# Side-chain requirements for a nanobody against an alphaproteobacterial calcium-binding protein

The target is a calcium-binding protein from Alphaproteobacteria, possibly a single domain of it.

Target sequence: MNGGNGADAFVFNSALAANIDNIIGFNVADDTIWLENAVFTGLANGILAASAFAANLTGFATDASDRIIFETDTGNLFFDVDGTGASARVQFAVLSAGLAVTNLDFFVV

Starting nanobody, numbered sequentially rather than by an antibody scheme: QVQLQESGGGLVQAGGSLRLSCAASGNLSSLPIVGWYRQAPGKEREFVAAIFSGGLTSYADSVKGRFTISRDNAKNTVYLQMNSLKPEDTAVYYCASLKHDYWGQGTQVTVSS

Backbone model:
């Protein structure tokens, strides 16, 4: 996926692990990643809850509430259905490393 | 710094309609996502509807078909048209710039049976 000028929505509505999208030029001020909750199960509609988001150097959940994890030094984005639980994370996208991504960059539909 | 101000709340009978307005102090067209959340007494704030700068809309299941979100960039205002209101729609409704976490003060909507 490649973001242009203005506010872009990058929609993820297909099976995880089958589609790892490269998002080139994601603008944290203007752009939004849309997560369909039929695919990203267990997420409440609306902006992603802060408790469901983690950004770190490992790319792994740090507590049981984490769902979306941004690995800051690689740009990898993961979904983990149970956080620190037994289920393995799944990569669904990659952004530029070092972006100041927060929960406000994700909208659950 | 963007300021958001809600208006249009009030008391309405079940089955009635209200239109809420959210006036932005800055350029509305520069806000990627503007939306409405609501909070009933004793409950957590919940998503109602959002409109993106490109015109796409999203609604909570509980309001689909009854509420319509719209935007008038010339007036720097986002609207929430609420039809077929039910007592469970009673809440304080907050307008927000969701990407920037800017929130209004809220407007009370009370739906009597």
């Amino acid at each position: 996926m490649n973001g242009g000028n203005g506010a872009d929505a990058f929609v993820f509505n297909s099976a995880l692990a089958a589609n790892i999208d490269n998002i080139i030029g994601f603008n944290v001020a203007d752009d939004t990643i849309w997560l369909e909750n039929a695919v990203f199960t267990g997420l409440a509609n609306g902006i992603l809850a802060a408790s469901a988001f983690a950004a770190n150097l490992t790319g792994f959940a740090t507590d049981a509430s984490d769902r979306i994890i941004f690995e800051t030094d690689t740009g990898n984005l993961f979904f983990d259905v149970d956080g620190t639980g037994a289920s393995a994370r799944v990569q669904f996208a990659v952004l530029s490393a070092g972006l100041a991504v927060t929960n406000l960059d994700f909208f659950v539909v | 710094q963007v300021q958001l101000q809600e208006s249009g709340g009030g008391l309405v009978q079940a089955g009635g309609s209200l239109r809420l307005s959210c006036a932005a102090s800055g350029n509305l067209s520069s806000l990627p996502i503007v939306g409405w959340y609501r909070q009933a007494p004793g409950k957590e704030r919940e998503f109602v509807a959002a409109i993106f700068s490109g015109g796409l809309t999203s609604y909570a299941d509980s309001v689909k078909g009854r509420f319509t979100i719209s935007r008038d960039n010339a007036k720097n205002t986002v609207y929430l048209q609420m039809n077929s209101l039910k007592p469970e729609d009673t809440a304080v409704y907050y307008c927000a710039s969701l990407k920037h976490d800017y929130w209004g003060q809220g407007t009370q909507v009370t739906v009597s049976s």

All structures and binding effects described here are computed predictions, not measurements.

## The CDR3 and CDR1 loops

The first design makes the edit His100→Gln in the binder's CDR3, where the histidine only grazes target Ala29. Introducing it is predicted to raise binding to the target. The glutamine touches Ala29 just as lightly, so the contacts do not explain the gain. Gln100 is carried forward, and this design becomes the running best.

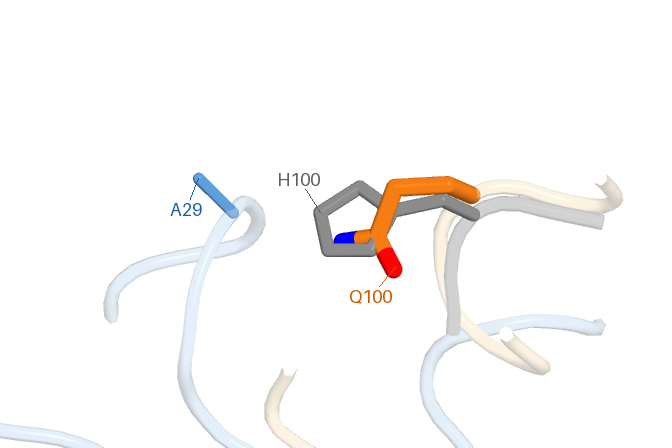
His100→Gln beside target Ala29, with the old side chain in gray, the new one in orange and target residues in blue. Each close-up shows one of several predicted models, with close polar atoms joined by dashes; the text follows the consensus of the predictions, so the two can differ.

Also in CDR3, Leu98→Ile replaces a residue at the fringe of target Ile47, Leu104 and Phe107. Taken alone, this variant is expected to bind less tightly than the running best, and it is set aside. The isoleucine packs against Ile47 and Phe107, but its neighbors rearrange. Binder Phe52 and Ser58 lose target Phe107, with Phe52 picking up target Ala9; binder Ile33 trades target Thr32 for Phe107; and binder Lys99 packs against target Asp105. Branching closer to the backbone may improve the local fit at the expense of CDR2.

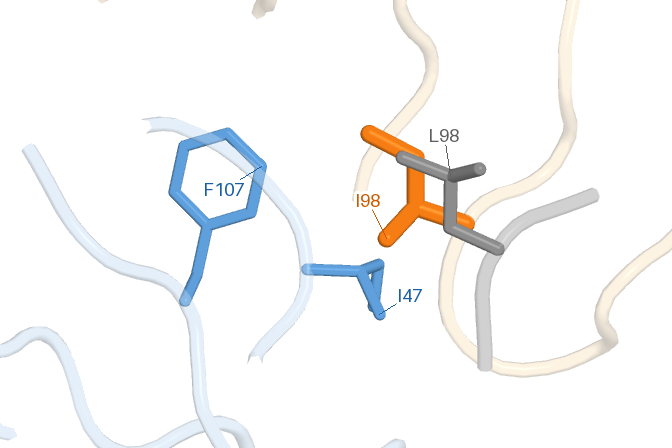
Leu98→Ile with target Ile47 and Phe107.

In CDR1, Ile33→Gln alters a side chain that rests on target Thr32. With this edit in place, predicted binding is much weaker than for the running best, which keeps its isoleucine. No reliable bound arrangement emerges, so there are no new contacts to examine. A plausible reason is that a polar amide, which needs hydrogen-bond partners when buried, is a poor substitute for a compact hydrocarbon here.

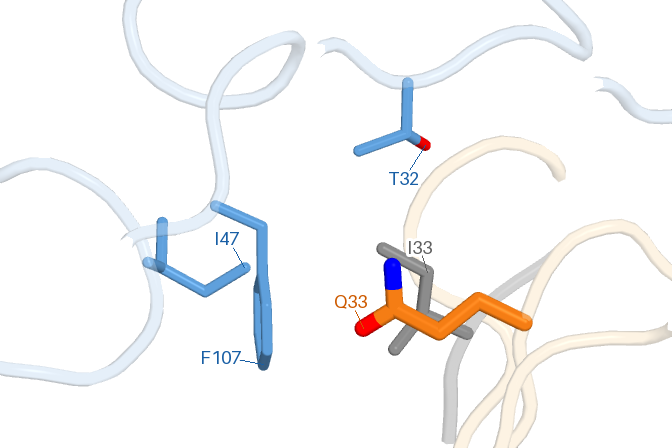
Ile33→Gln with target Thr32, Ile47 and Phe107.

## CDR2 and CDR3 along the target's strands

Phe52→Tyr adds a hydroxyl to a CDR2 ring that lies against target Thr32, Trp34 and Phe107. The variant is predicted to bind far less strongly and is not kept. The tyrosine still meets Trp34, but it leaves Thr32 and Phe107 to pack against target Ala7, Asp8 and Ala9, hydrogen-bonding to their backbone. Satisfying the hydroxyl seems to draw the ring off its hydrophobic seat. Because those backbone groups could otherwise bond to water, the new bonds may repay little of that loss.

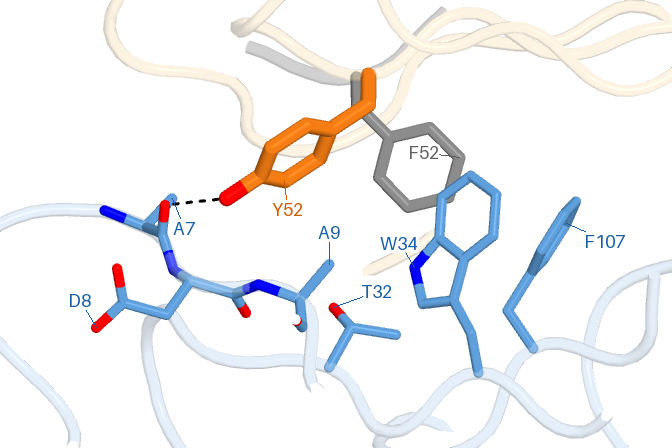
Phe52→Tyr with target Ala7, Asp8, Ala9, Thr32, Trp34 and Phe107.

The next design combines Leu56→Pro in CDR2 with Leu98→Ser in CDR3. The former leucine packs against target Trp34, and the latter brushes target Ile47, Leu104 and Phe107. Applied to the running best, the pair strongly disfavors binding in the prediction, and neither edit is retained. The complex cannot be modelled with confidence. Proline could distort the CDR2 backbone, and serine removes hydrocarbon beside a nonpolar patch, but their effects cannot be separated.

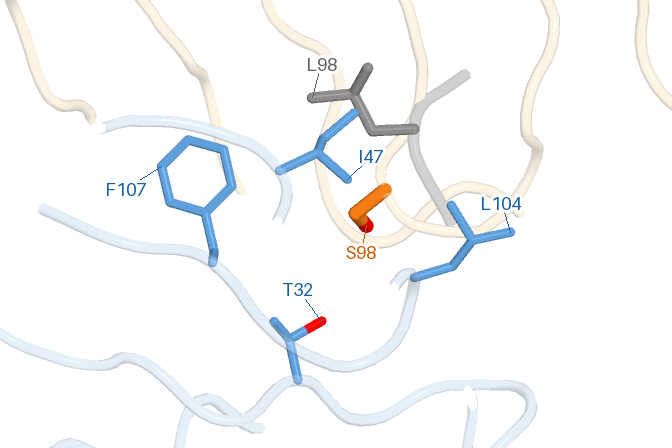
Leu98→Ser with target Thr32, Ile47, Leu104 and Phe107.

Lys99→Leu changes a CDR3 residue that forms a salt bridge with target Asp105, hydrogen-bonds to the backbone of target Val28 and Asp31, and packs against Asp31. Introducing the edit is expected to lower binding sharply, so the lysine stays. The model finds no dependable placement for this binder. Leucine has neither a charge nor a side-chain hydrogen-bond donor, and it would probably leave the oxygen atoms of this site without a partner.

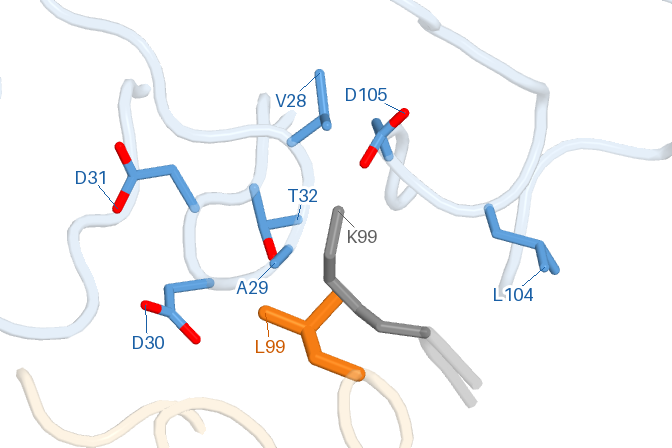
Lys99→Leu with target Val28, Ala29, Asp30, Asp31, Thr32, Leu104 and Asp105.

Leu56→Glu places an acidic residue where the binder's leucine leans on target Trp34. On its own, the edit gives a variant predicted to bind more tightly than the running best, and Glu56 is carried forward. The glutamate still packs against Trp34, while binder Ile33 gains contact with target Phe107. Its methylene groups may cover the tryptophan while its carboxylate stays in water. No salt bridge appears, so the gain cannot be put down to charge pairing.

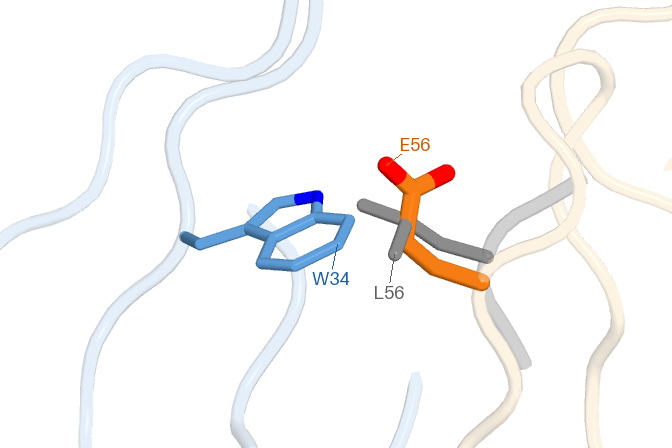
Leu56→Glu with target Trp34.

## Around the target's acidic loops and Phe107

Pro32→Gly removes a CDR1 ring that packs against target Ala7 and Asp30. With glycine in place, modelled binding is weaker than for the running best, and the edit is dropped. The glycine makes no persistent contact with the target, although binder Leu98 now packs against target Phe107. Proline restricts the backbone and glycine frees it, so the loop probably loses both a contact surface and some of its preformed shape.

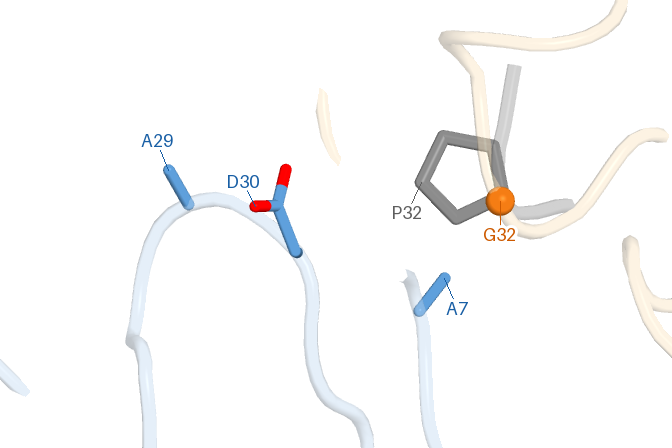
Pro32→Gly with target Ala7, Ala29 and Asp30.

Ala50→Gly and Ser53→Thr are made together in CDR2. The alanine sits against target Phe107, and the serine just reaches target Ala7. This variant is expected to bind much less strongly, and both edits are discarded. Gly50 has no lasting target contact, Thr53 remains at the edge of Ala7, and binder Leu98 again closes on Phe107. Losing the alanine's methyl group may open a gap beside that ring, though the threonine could also contribute.

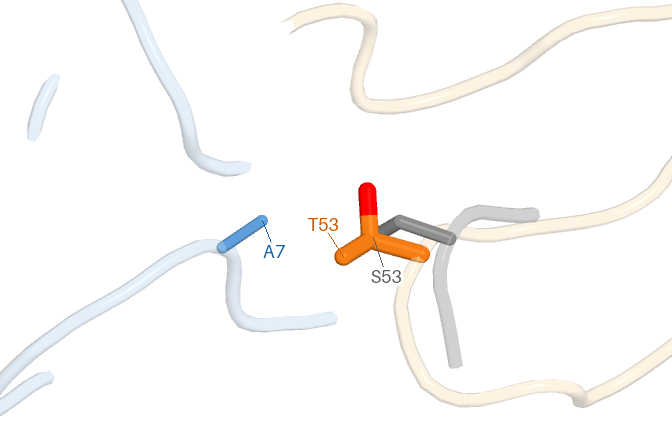
Ser53→Thr with target Ala7.

Lys99→Arg keeps the positive charge of the binder residue that pairs with target Asp105 and bonds to the backbone of target Val28 and Asp31. Applied to the running best, it is predicted to disfavor binding and is not adopted. The arginine preserves those interactions, adds hydrogen bonds to target Thr32 and the backbone of target Leu104, and packs against Leu104 and Asp105. In CDR1, however, binder Pro32 loses target Asp30 and binder Ile33 loses target Thr32. The bulkier guanidinium group may fit only by displacing the neighboring loop.

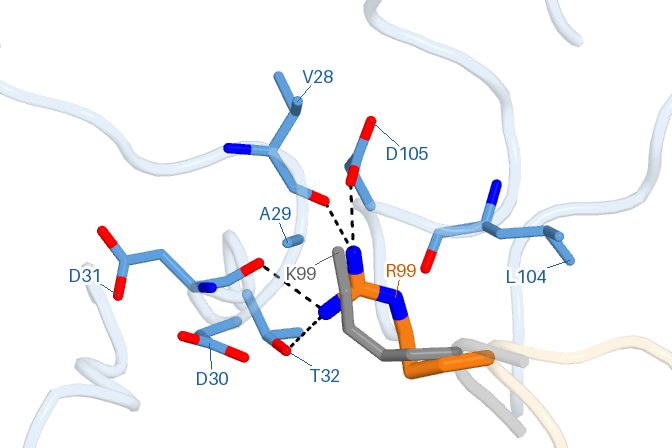
Lys99→Arg with target Val28, Ala29, Asp30, Asp31, Thr32, Leu104 and Asp105.

Pro32→Leu puts a larger hydrophobic side chain at the CDR1 position that touches target Ala7 and Asp30. Introducing it lowers predicted binding, so the proline remains. The leucine packs against Asp30 but not Ala7. Since both a smaller and a larger residue fare worse, the proline's particular shape and backbone constraint probably matter more than bulk.

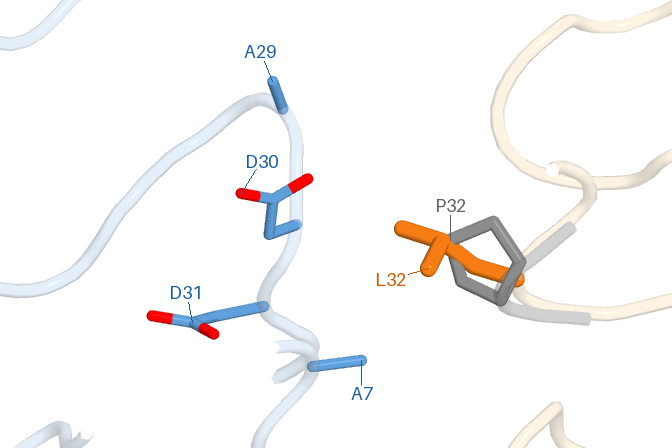
Pro32→Leu with target Ala7, Ala29, Asp30 and Asp31.

## The CDR2 face and its neighbors

Phe52→Leu is paired with Leu98→Met. In the running best, binder Phe52 packs against target Trp34 and Phe107, and binder Leu98 against target Ile47. Taken together, the edits give a variant expected to bind far less tightly, and neither is kept. Leu52 holds on to Trp34 and reaches target Ala9 but loses Phe107, whereas Met98 touches both Ile47 and Phe107. The missing aromatic ring is a plausible cause, although this design alone cannot assign the loss to either edit.

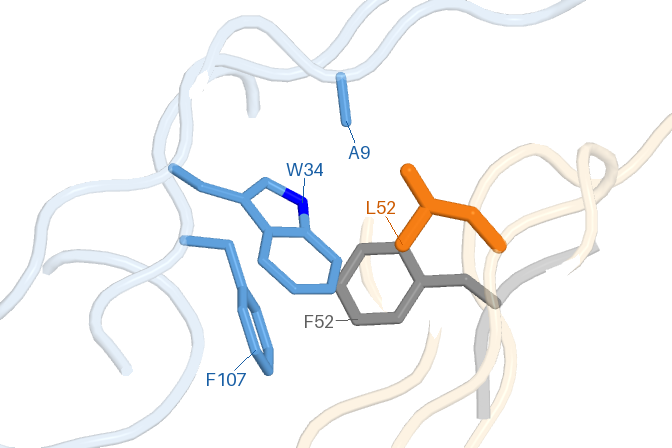
Phe52→Leu with target Ala9, Trp34 and Phe107.

Ser53→Arg and Thr57→Leu both fall in CDR2, where the serine skims target Ala7 and the threonine has no regular contact with the target. With both in place, computed binding is stronger than for the running best, and both are carried forward. Arg53 packs against target Asp8 and forms salt bridges with it and with target Asp30, while Leu57 makes no consistent contact. A long cationic side chain suits these aspartates, which serine is too short to reach. That is a likely source of the gain, but an indirect contribution from Leu57 cannot be excluded.

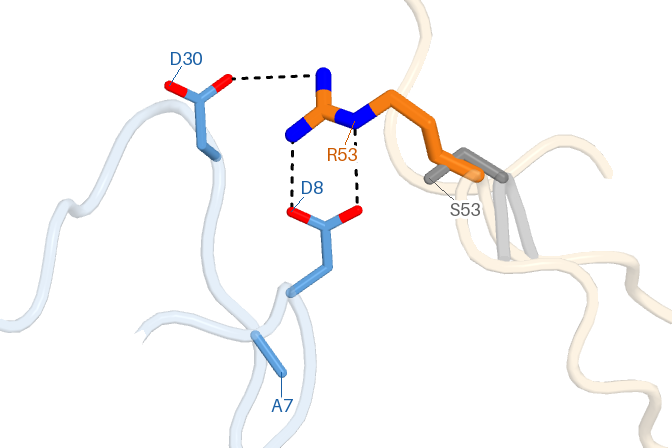
Ser53→Arg with target Ala7, Asp8 and Asp30.

Pro32→Arg in CDR1 is combined with Lys99→Asn in CDR3. The proline now rests on target Asp30, and the lysine pairs with target Asp105, packs against target Asp31 and bonds to the backbone of target Val28, Asp31 and Leu104. The variant is predicted to bind much less strongly and is set aside. It yields no trustworthy model of the complex. Asparagine is short and neutral, so it is unlikely to replace the lysine's network, and arginine lacks the proline's rigidity. Either change, or both, could be responsible.

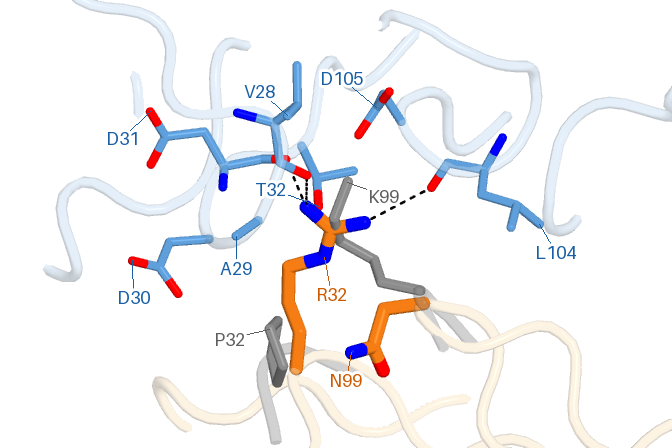
Pro32→Arg and Lys99→Asn with target Val28, Ala29, Asp30, Asp31, Thr32, Leu104 and Asp105.

Phe52→Leu is next made by itself, replacing the binder ring that contacts target Trp34 and Phe107. Applied to the running best, it heavily disfavors predicted binding and is discarded. As before, the leucine touches target Ala9 and Trp34 but not Phe107. Binder Leu98 shifts from target Ile47 to Phe107, binder Lys99 loses its bond to the backbone of target Leu104, and binder Arg53 picks up target Gly6. This edit is thus sufficient for a large predicted loss without Met98, probably because leucine cannot span the target's aromatic side chains as a flat ring does.

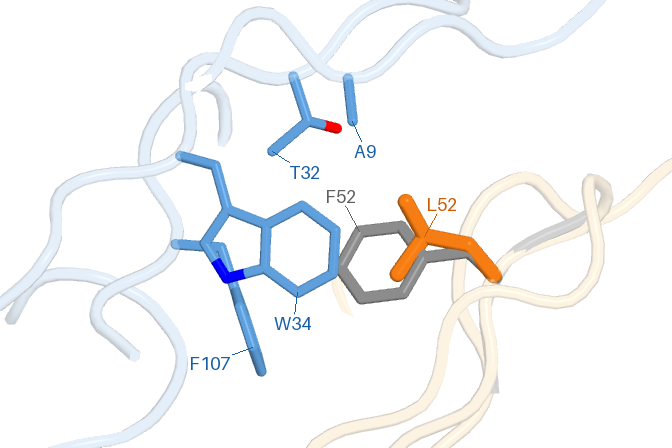
Phe52→Leu with target Ala9, Thr32, Trp34 and Phe107.

Phe52→Met brings a flexible, unbranched side chain to the same position against target Trp34 and Phe107. Introducing it is expected to lower binding, though less severely than leucine, and the phenylalanine stays. The methionine packs only against Trp34, and binder Leu98 gains contact with Phe107. Tyrosine, leucine and methionine all give up Phe107, which suggests that this contact matters. Methionine's pliability may soften the penalty, but the contacts do not establish that.

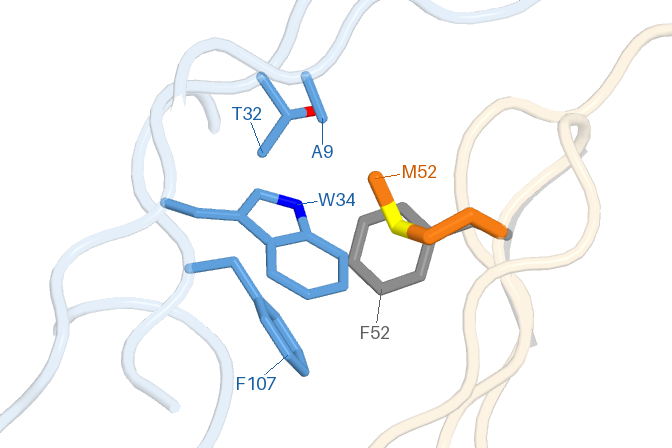
Phe52→Met with target Ala9, Thr32, Trp34 and Phe107.

Lys99→Arg is repeated now that Arg53 and Leu57 are present. The binder's lysine pairs with target Asp105, packs against target Asp31 and bonds to the backbone of target Val28, Asp31 and Leu104. Taken alone, the edit gives a variant predicted to bind less tightly than the running best, and it is again left out. The arginine keeps the salt bridge and backbone bonds, packs against Leu104 and Asp105, and adds a hydrogen bond to target Thr32. Binder Ile33 once more loses Thr32, which binder Phe52 now touches. The recurrence supports the inference that arginine crowds a site better sized for lysine.

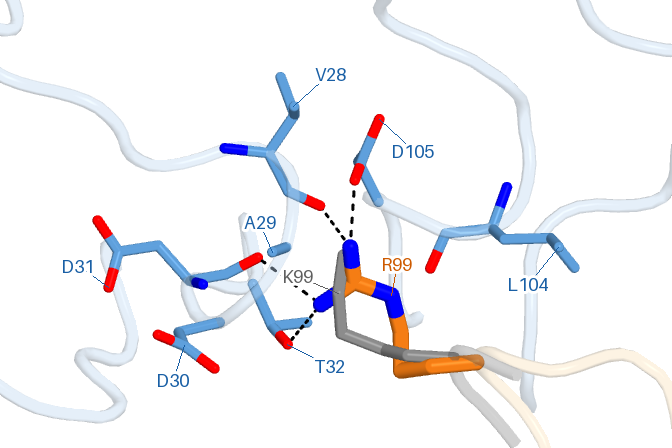
Lys99→Arg with target Val28, Ala29, Asp30, Asp31, Thr32, Leu104 and Asp105.

Arg53→Pro replaces the CDR2 residue that packs against target Asp8 and forms salt bridges with Asp8 and Asp30. With proline in place, modelled binding is far weaker than for the running best, so the arginine is retained. The proline packs against target Ala7, and the salt bridges disappear. Binder Leu98 also loses target Ile47, while binder Lys99 gains contact with Asp30. The result is consistent with an important role for the charge, although proline may also strain the loop.

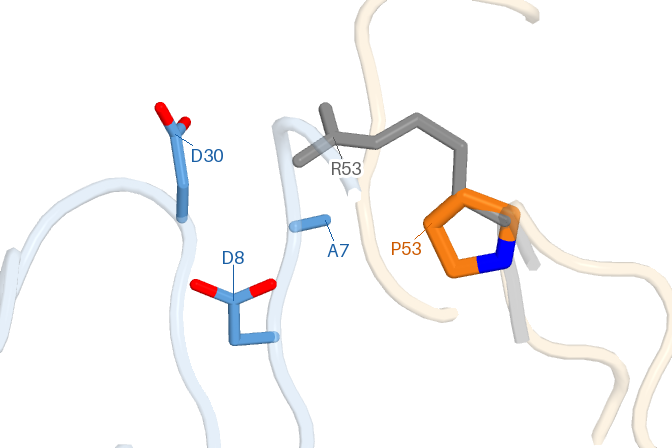
Arg53→Pro with target Ala7, Asp8 and Asp30.

## The assembled interface

The best design overall carries Ser53→Arg, Leu56→Glu, Thr57→Leu and His100→Gln. It is predicted to bind much more strongly than the starting nanobody, and its interface is modelled with moderate confidence.

Final sequence: QVQLQESGGGLVQAGGSLRLSCAASGNLSSLPIVGWYRQAPGKEREFVAAIFRGGELSYADSVKGRFTISRDNAKNTVYLQMNSLKPEDTAVYYCASLKQDYWGQGTQVTVSS

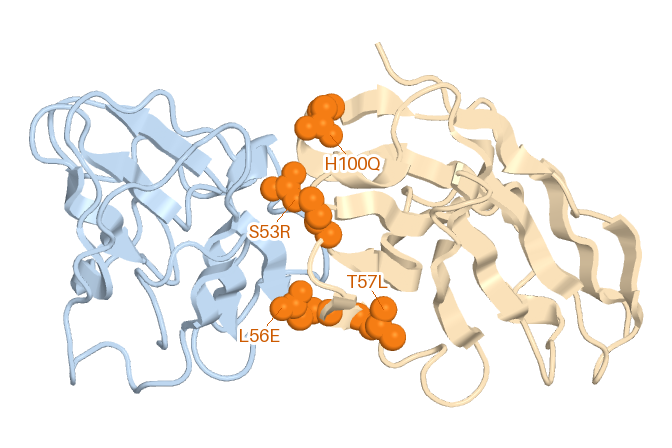
The whole final complex, with the target in pale blue, the binder in pale orange and the side chains that differ from the start as orange spheres.

## What the target asks of a binder

The predictions favor close hydrophobic packing around target Phe107, which is covered by binder Ile33, Phe47, Ala50, Phe52 and Ser58. Position 52 does best with phenylalanine, which also reaches target Trp34. Isoleucine is preferred to glutamine at position 33, and leucine to isoleucine at position 98, beside target Ile47. Ala50 is prudent to keep, although it was changed only as part of a pair. Other binder contacts remain untested: Tyr37 bonds to the backbone of target Ile47, Phe47 also lies against target Asn45 and Gly46, and Asp101 packs against target Leu104.

Around this patch, the predictions favor positive charges of suitable size. Binder position 99 calls for lysine, which pairs with target Asp105 and bonds to nearby backbone. Position 53 is well served by arginine, which reaches target Asp8 and Asp30 and was introduced together with Leu57. Proline suits binder position 32, while glutamate at 56 and glutamine at 100 are favored for less evident reasons.

The changes to avoid, on these predictions, are a hydroxylated or non-aromatic side chain at binder position 52, a neutral or bulkier one at 99, a polar amide at 33, proline at 53, and replacement of the proline at 32. Extra hydrogen bonds or closer local packing do not appear worthwhile when they disturb the binder's existing fit against target Thr32 and Phe107.